# Changing a nanobody's interface with an archaeal chemotaxis methylesterase

The target was an archaeal chemotaxis response regulator protein-glutamate methylesterase, possibly just one domain of it. Its site comprised a helical face and neighbouring loops, mixing hydrophobic and charged side chains.

Target sequence: MALNILIAEDNAFTSLQYNRILEKEGHKVVITKDGEECLQKYKDEKKKNMKKSQAEDPFDVVVLDQSMPKKTGKQVANEILKSTPNQRIIFASAYALGSDNSLTENFKDKVEFLQKPFSLKKLVRQIGN

Starting nanobody: QVKLQESGGGLVQPGGSLRLSCASSVPISSLNYMGWYRQAPGKQRELVAGINNEGFRLYADSVKGRFTISRDDAKNTVFLQMNSLTTEDTAVYYCNANRYSGGKENNYWGQGTQVTVSS

Here is the predicted structure of the unmutated complex.
Amino acid sequence: MALNILIAEDNAFTSLQYNRILEKEGHKVVITKDGEECLQKYKDEKKKNMKKSQAEDPFDVVVLDQSMPKKTGKQVANEILKSTPNQRIIFASAYALGSDNSLTENFKDKVEFLQKPFSLKKLVRQIGN
Amino acid sequence: QVKLQESGGGLVQPGGSLRLSCASSVPISSLNYMGWYRQAPGKQRELVAGINNEGFRLYADSVKGRFTISRDDAKNTVFLQMNSLTTEDTAVYYCNANRYSGGKENNYWGQGTQVTVSS
């Protein structure tokens, strides 16, 4: 099933790679290159939904790189979940999950995690869950 | 540290071909991806083509169908075959490699090789 996916990733090759593979799988993908752009895009789409009296999440999935200019993935997720508590979020992080307790403690079981590096097949499978 | 050495640039006529090589000081199987960027005078550096450690290949729309990226793990080398060259392809071509180590993403760059397409 086609999903609407928002991605925040500042590396040119990595973001194009994600875009191409997910579009090949039939998804609609929006790439943003920093945390501020990501939040702005999310807020704009949420505003559109509220004007149409729709109570659905602005995107089916938000994929966040943790290390980004302007706002980190953690900061972006915090702001999104305050306004949209049920938004599906996947963190893509180079940090070992067991070594960064602030990410797991802050979000408990509200978000999904992918440990970088991960395969494109893993990304596609994770999205389809 | 990863050291990258480009070769194969030069002067070529429109419609001609060149093959660029980028030798890595480490096994390319240990890299997340390798690729080529280019920078024309007065322009920003742009992605041309790349290949990741799974063999997934990407091309900029402007070179799709004309350029082919490939890798030879035994030689620790990535190649860019450039066919049907035009003056718009004139630029310095940089090899790039990306690696995760120590919980961090590292990017490495070669010195660049000049490609000039001129009648």

The structures and outcomes described here came from a structural model and remain plausible but untested predictions. Numbering runs sequentially along each chain rather than following an antibody scheme, and residues belong to the nanobody unless marked as the target's.

Initially, Tyr33, Leu47, Asn52 and Leu58 surrounded target Phe13, Asp61 formed a salt bridge with target Arg20, and Tyr100 rested against the target's loops. Each variant was compared with the best so far, called the working design.

## Variant 1

With Phe56Leu, Asn98Glu and Glu105Tyr, the modelled interaction got weaker. In CDR2, Phe56 had lain against target Gln17, Ile21 and Leu120, whereas the smaller leucine only brushed the surface. In CDR3, Glu98 remained peripheral, and Tyr105 gained packing on target Lys116 and Pro117, apparently too little to compensate.

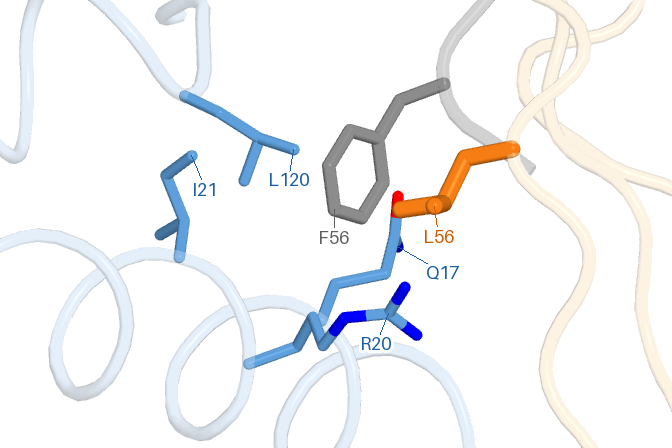
Phe56Leu beside target Gln17, Arg20, Ile21 and Leu120, with the old side chain gray, the new one orange and target residues blue. Only one of the repeated predictions is pictured each time, with dashes for its possible hydrogen bonds; the text follows the consensus of the predictions, so the two can differ.

## Variant 2

Tyr33Asn and Gly103Lys left the prediction about level, so the starting design stayed. CDR1 residue 33 still packed on target Phe13 and traded a hydrogen bond to target Asn11 for one to target Gln17, suggesting that an aromatic ring was dispensable. Lys103 in CDR3, like the glycine, only grazed target Ala94 and Tyr95.

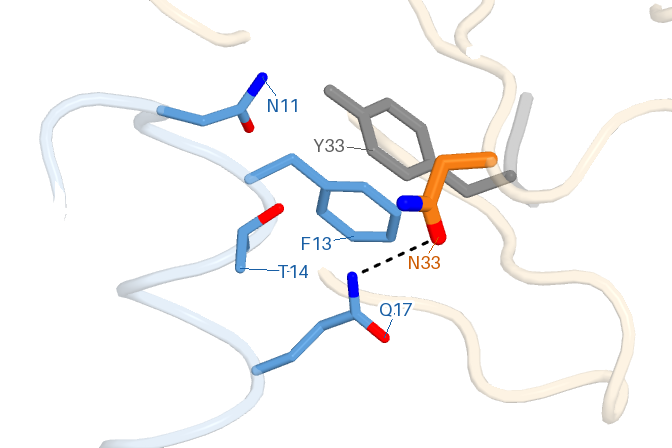
Tyr33Asn with target Asn11, Phe13, Thr14 and Gln17.

## Variant 3

Ile51Tyr, Glu105Gly and Asn107His came out far behind in the prediction, with no reliable placement on the target. All three original residues had made only glancing contacts, which did not explain the loss.

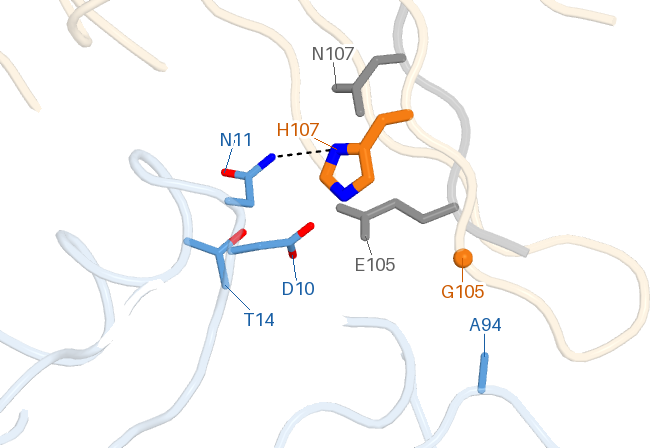
Glu105Gly and Asn107His near target Asp10, Asn11, Thr14 and Ala94.

## Variant 4

The predicted effect of Asn53Phe and Gly103Asn was positive, and this became the working design. The contacts offered no clear reason: CDR2 residue 53 had no consistent partner before or after, and Asn103 merely skimmed target Ala94.

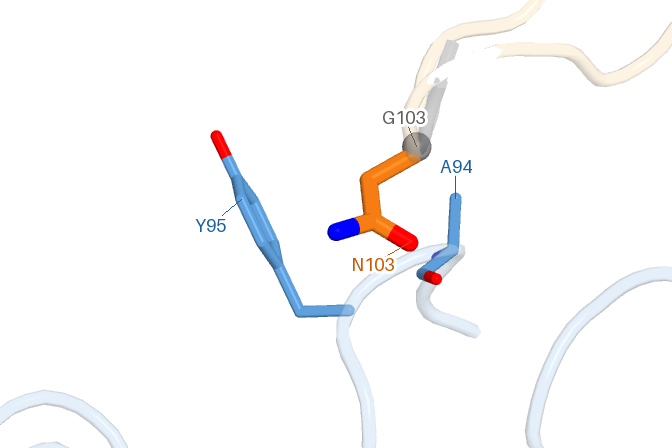
Gly103Asn beside target Ala94 and Tyr95.

## Variant 5

Gly50Phe, Asn52Met and Leu58Pro made the modelled interaction much weaker, leaving no dependable pose. All three lay in CDR2 near target Phe13. Methionine could not reproduce Asn52's hydrogen bond to target Gln17, proline replaced a leucine spanning target Phe13, Leu16, Gln17 and Arg20, and a ring at 50 may not have fitted.

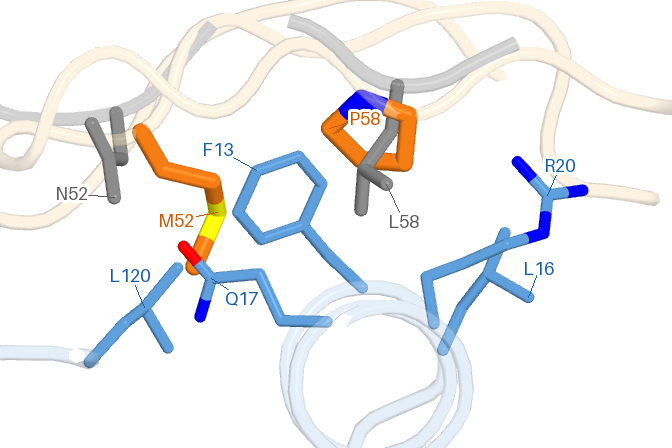
Asn52Met and Leu58Pro, laid onto the earlier pose, with target Phe13, Leu16, Gln17, Arg20 and Leu120.

## Variant 6

Tyr33Asp, Tyr59Ser and Tyr100Ser had a roughly neutral predicted effect and were not kept. Asp33 still met target Phe13, but the hydrogen bonds from positions 33 and 59 to target Asn11 and Arg20 disappeared. Ser100 retained target Lys116 while giving up target Ala94 and Pro117. New contacts may have compensated: Phe53 reached target Phe118, and Asn103 hydrogen-bonded to the backbone of target Ala96.

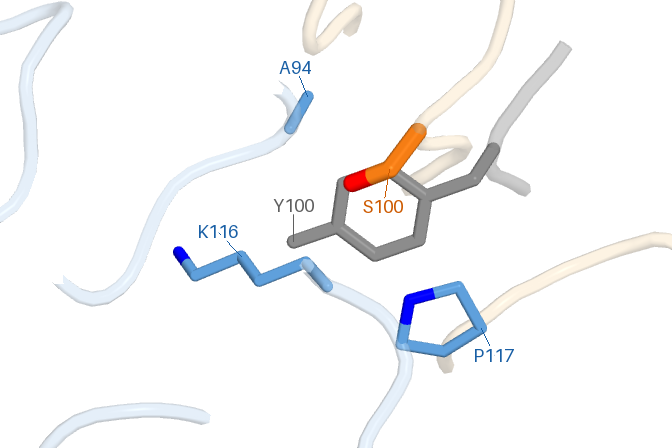
Tyr100Ser with target Ala94, Lys116 and Pro117.

## Variant 7

For Tyr33Thr, Tyr100Asp and Asn103Asp, the predicted effect was strongly negative. Asp100 formed a salt bridge with target Lys116 but also approached target Asp65, a likely source of repulsion. Asp103 moved against target Gln66 and Ser67. Thr33 lacked the hydrogen bond to target Asn11, and both Tyr59 and Asp61 lost their bonds to target Arg20.

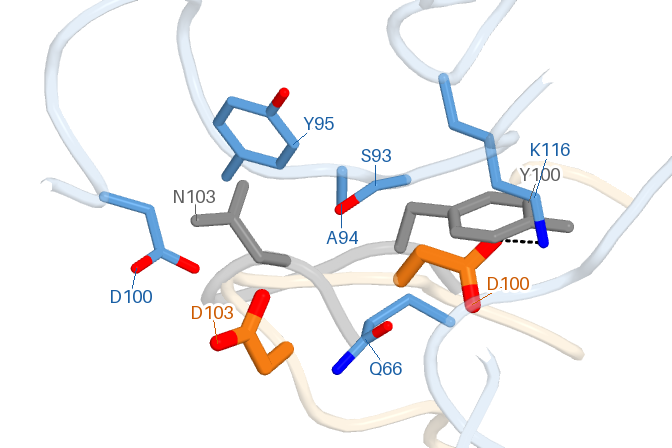
Tyr100Asp and Asn103Asp, with the old binder laid onto the new pose, near target Gln66, Ser93, Ala94, Tyr95, Asp100 and Lys116.

## Variant 8

Phe56Asn, Tyr100His and Asn103Asp came out behind in the prediction. Asn56 kept target Leu120 but lost target Gln17, and His100 held only target Lys116. Asp103 gained hydrogen bonds to target Ser93 and Ala94, but these may not have offset losses along the helix, including Leu47's packing on target Leu16 and Asn52's hydrogen bond to target Gln17.

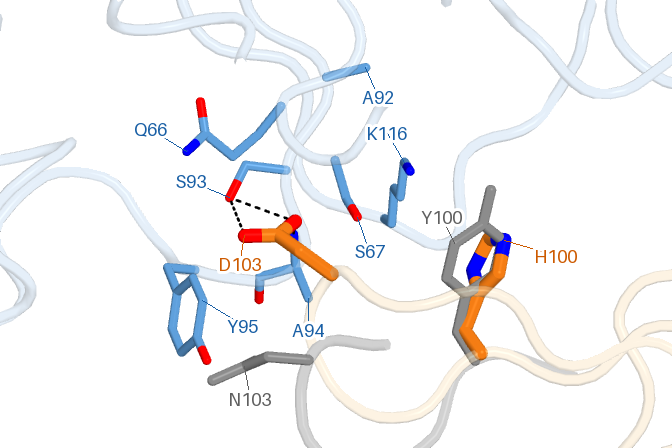
Asn103Asp and Tyr100His, with the old binder laid onto the new pose, near target Gln66, Ser93, Ala94, Tyr95 and Lys116.

## Variant 9

Asn52Met and Lys104Ile weakened the modelled interaction sharply, and no convincing pose emerged. Lys104 in CDR3 had no regular partner, so suspicion fell on methionine displacing the small amide that touched target Phe13 and bonded to target Gln17.

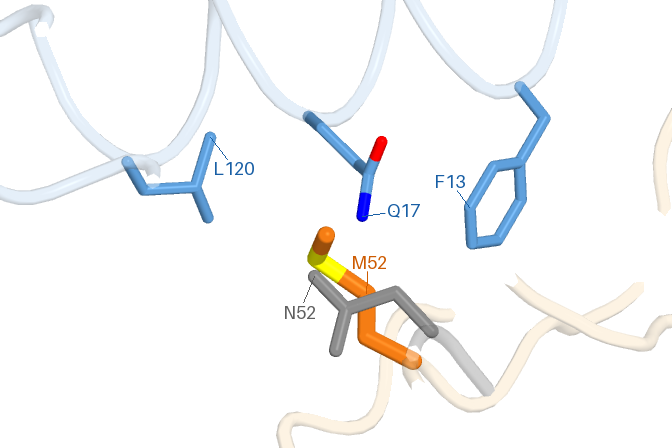
Asn52Met with target Phe13, Gln17 and Leu120.

## Variant 10

Tyr33Pro, Gly50Ser and Asn107Ile finished far behind in the prediction, without a trustworthy pose. Proline could not replace Tyr33's hydrogen bond to target Asn11 and may have distorted CDR1. Even serine might have crowded position 50 beside target Phe13, while Asn107 had been marginal.

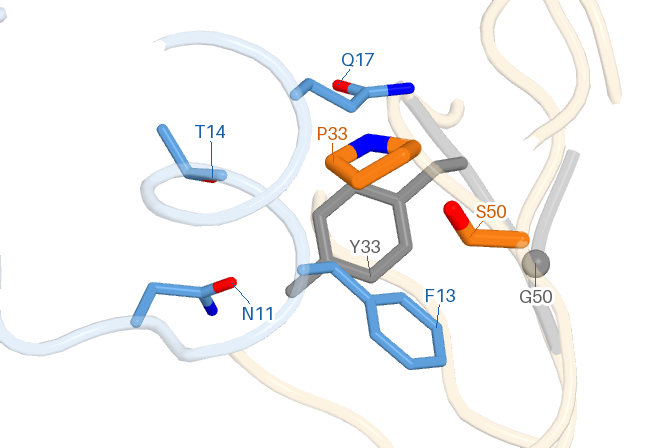
Tyr33Pro and Gly50Ser near target Asn11, Phe13, Thr14 and Gln17.

## Variant 11

With Tyr100Ile and Asn106Gln, the modelled interaction got stronger, and both changes entered the working design. Ile100 gave up target Ala94 but kept packing on target Lys116 and Pro117, while Glu105 gained a salt bridge with that lysine. The more compact hydrophobic side chain may have made room for this pairing. Residue 106 had no lasting contact in either form.

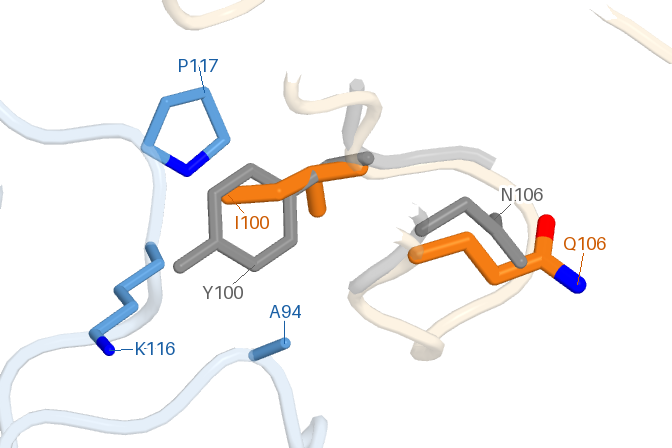
Tyr100Ile and Asn106Gln near target Ala94, Lys116 and Pro117.

## Variant 12

Asn103Gly and Lys104Arg left the modelled interaction essentially unchanged and were set aside. Glycine removed the hydrogen bond that Asn103 now made to target Ser99, suggesting that it contributed little. Arg104, like the lysine, only brushed target Ala94.

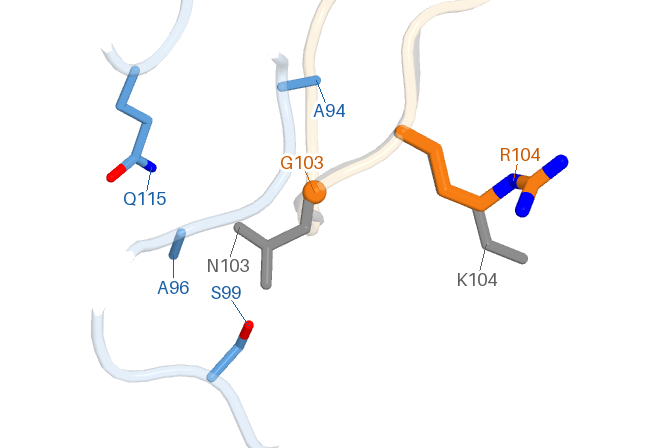
Asn103Gly and Lys104Arg near target Ala94, Ala96, Ser99 and Gln115.

## Variant 13

Tyr33His, Gly50Arg and Phe56Met had a strongly negative predicted effect, and the complex could not be placed reliably. The changes replaced rings touching target Phe13, Gln17 and Leu120, and put a long, charged side chain where glycine had sat beside target Phe13, plausibly crowding it.

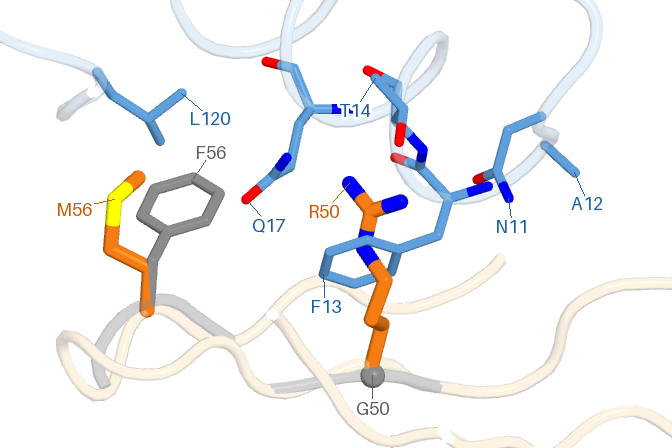
Phe56Met and Gly50Arg, laid onto the earlier pose, with target Asn11, Ala12, Phe13, Thr14, Gln17 and Leu120.

## Variant 14

Tyr33His, Arg57Pro and Lys104Ala came out ahead in the prediction and were carried forward. His33 kept the packing on target Phe13 and hydrogen-bonded to target Thr14 instead of Asn11. Pro57 in CDR2 and Ala104 added no contacts, but Phe53 settled on target Phe118 as Phe56 left target Gln17 and Leu120. Proline may have reshaped CDR2, though no change was isolated. Histidine's presence here suggested that variant 13 had suffered from its other changes.

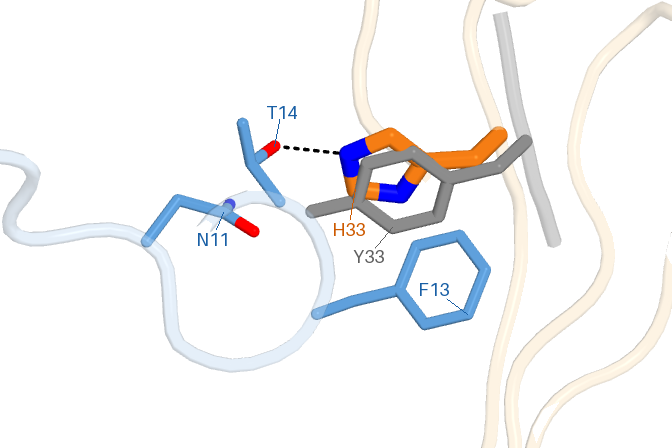
Tyr33His with target Asn11, Phe13 and Thr14.

## Variant 15

The predicted effect of His33Phe, Phe53Lys and Asn103Gly was negative. Phe33 packed on target Asn11 and Phe13 but could not hydrogen-bond to target Thr14. Lys53 lost the aromatic contact with target Phe118, and Gly103 lost packing and a hydrogen bond at target Ala96. Since variant 12 had tolerated that glycine, positions 33 and 53 were likelier causes.

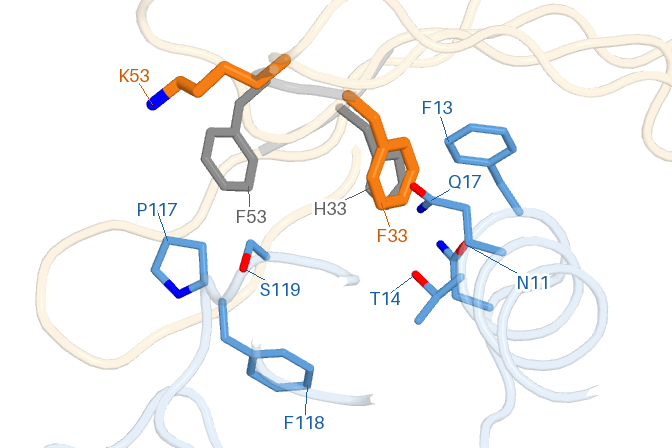
His33Phe and Phe53Lys near target Asn11, Phe13, Thr14 and Phe118.

## Variant 16

Gly50Gln and Glu105Asn made the modelled interaction far weaker, with no credible pose. Asparagine removed Glu105's like-charge proximity to target Glu9 and Asp65, but also the charge needed for its salt bridge with target Lys116. Glutamine added bulk near target Phe13.

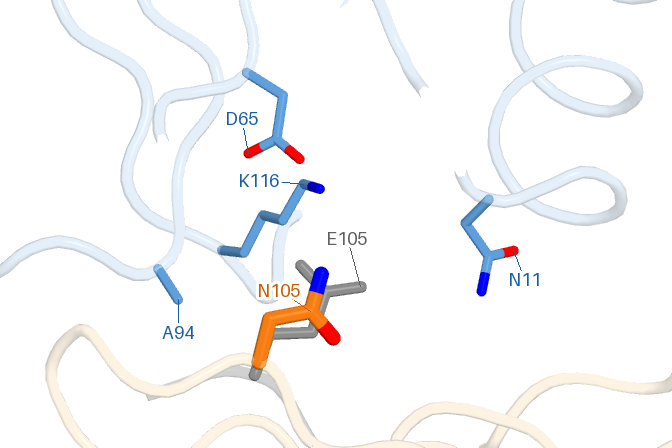
Glu105Asn, laid onto the earlier pose, with target Asn11, Asp65, Ala94 and Lys116.

## Variant 17

Gly50Asp and Asn103Thr fell far behind in the prediction, leaving the pose uncertain. Threonine might have missed Asn103's hydrogen bond to target Ala96, but position 103 had accepted other residues, making a charge beside hydrophobic target Phe13 the likelier problem.

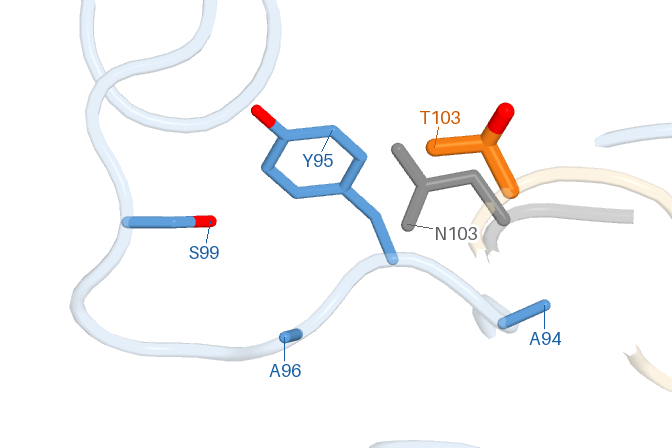
Asn103Thr with target Ala94, Tyr95, Ala96 and Ser99.

## Variant 18

Leu58Val, Ile100Asp and Ala104Trp had a large negative predicted effect. The shorter Val58 no longer reached target Arg20, Asp100 lost target Pro117, and Trp104 still only grazed target Ala94. Hydrogen bonds from His33 and Asn52 to target Thr14 and Gln17 also disappeared, and renewed contacts with target Leu120 apparently did not make up the difference.

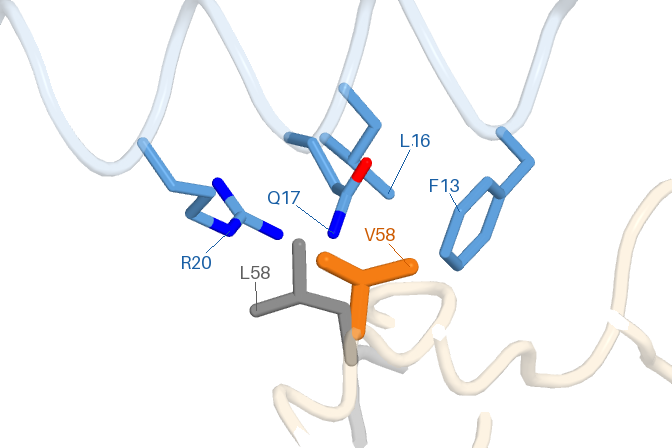
Leu58Val with target Phe13, Leu16, Gln17 and Arg20.

## What the target asked of a binder

Variant 14 was the best overall, far ahead of the start in the prediction and with a confidently modelled interface. It carried Tyr33His, Asn53Phe, Arg57Pro, Tyr100Ile, Gly103Asn, Lys104Ala and Asn106Gln.

Final nanobody: QVKLQESGGGLVQPGGSLRLSCASSVPISSLNHMGWYRQAPGKQRELVAGINFEGFPLYADSVKGRFTISRDDAKNTVFLQMNSLTTEDTAVYYCNANRISGNAEQNYWGQGTQVTVSS

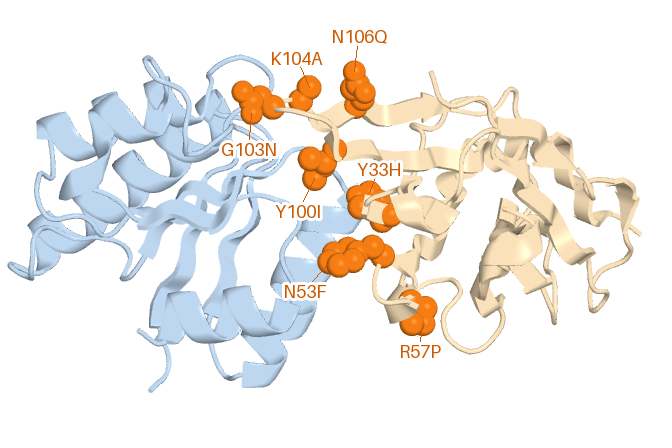
The final complex, with the target pale blue, the binder pale orange and side chains differing from the start as orange spheres.

The predictions favored enclosing target Phe13 with leucines at 47 and 58 and hydrogen-bonding side chains at 33 and 52, here histidine and asparagine. Framework Tyr37 covered target Ala12, while Asp61 and the Tyr59 backbone held target Arg20. At the target's loops, they favored an aromatic residue at 53 against target Phe118, a compact hydrophobe at 100 against target Lys116 and Pro117, and glutamate at 105 to pair with that lysine. Position 103 was more forgiving.

The predictions argued against any side chain at Gly50, where every replacement accompanied the loss of a reliable pose. They also disfavored methionine at 52, proline or valine at 58, and aspartate at 100, near the target's own Asp65. Because changes always came in groups, these preferences remained inferences.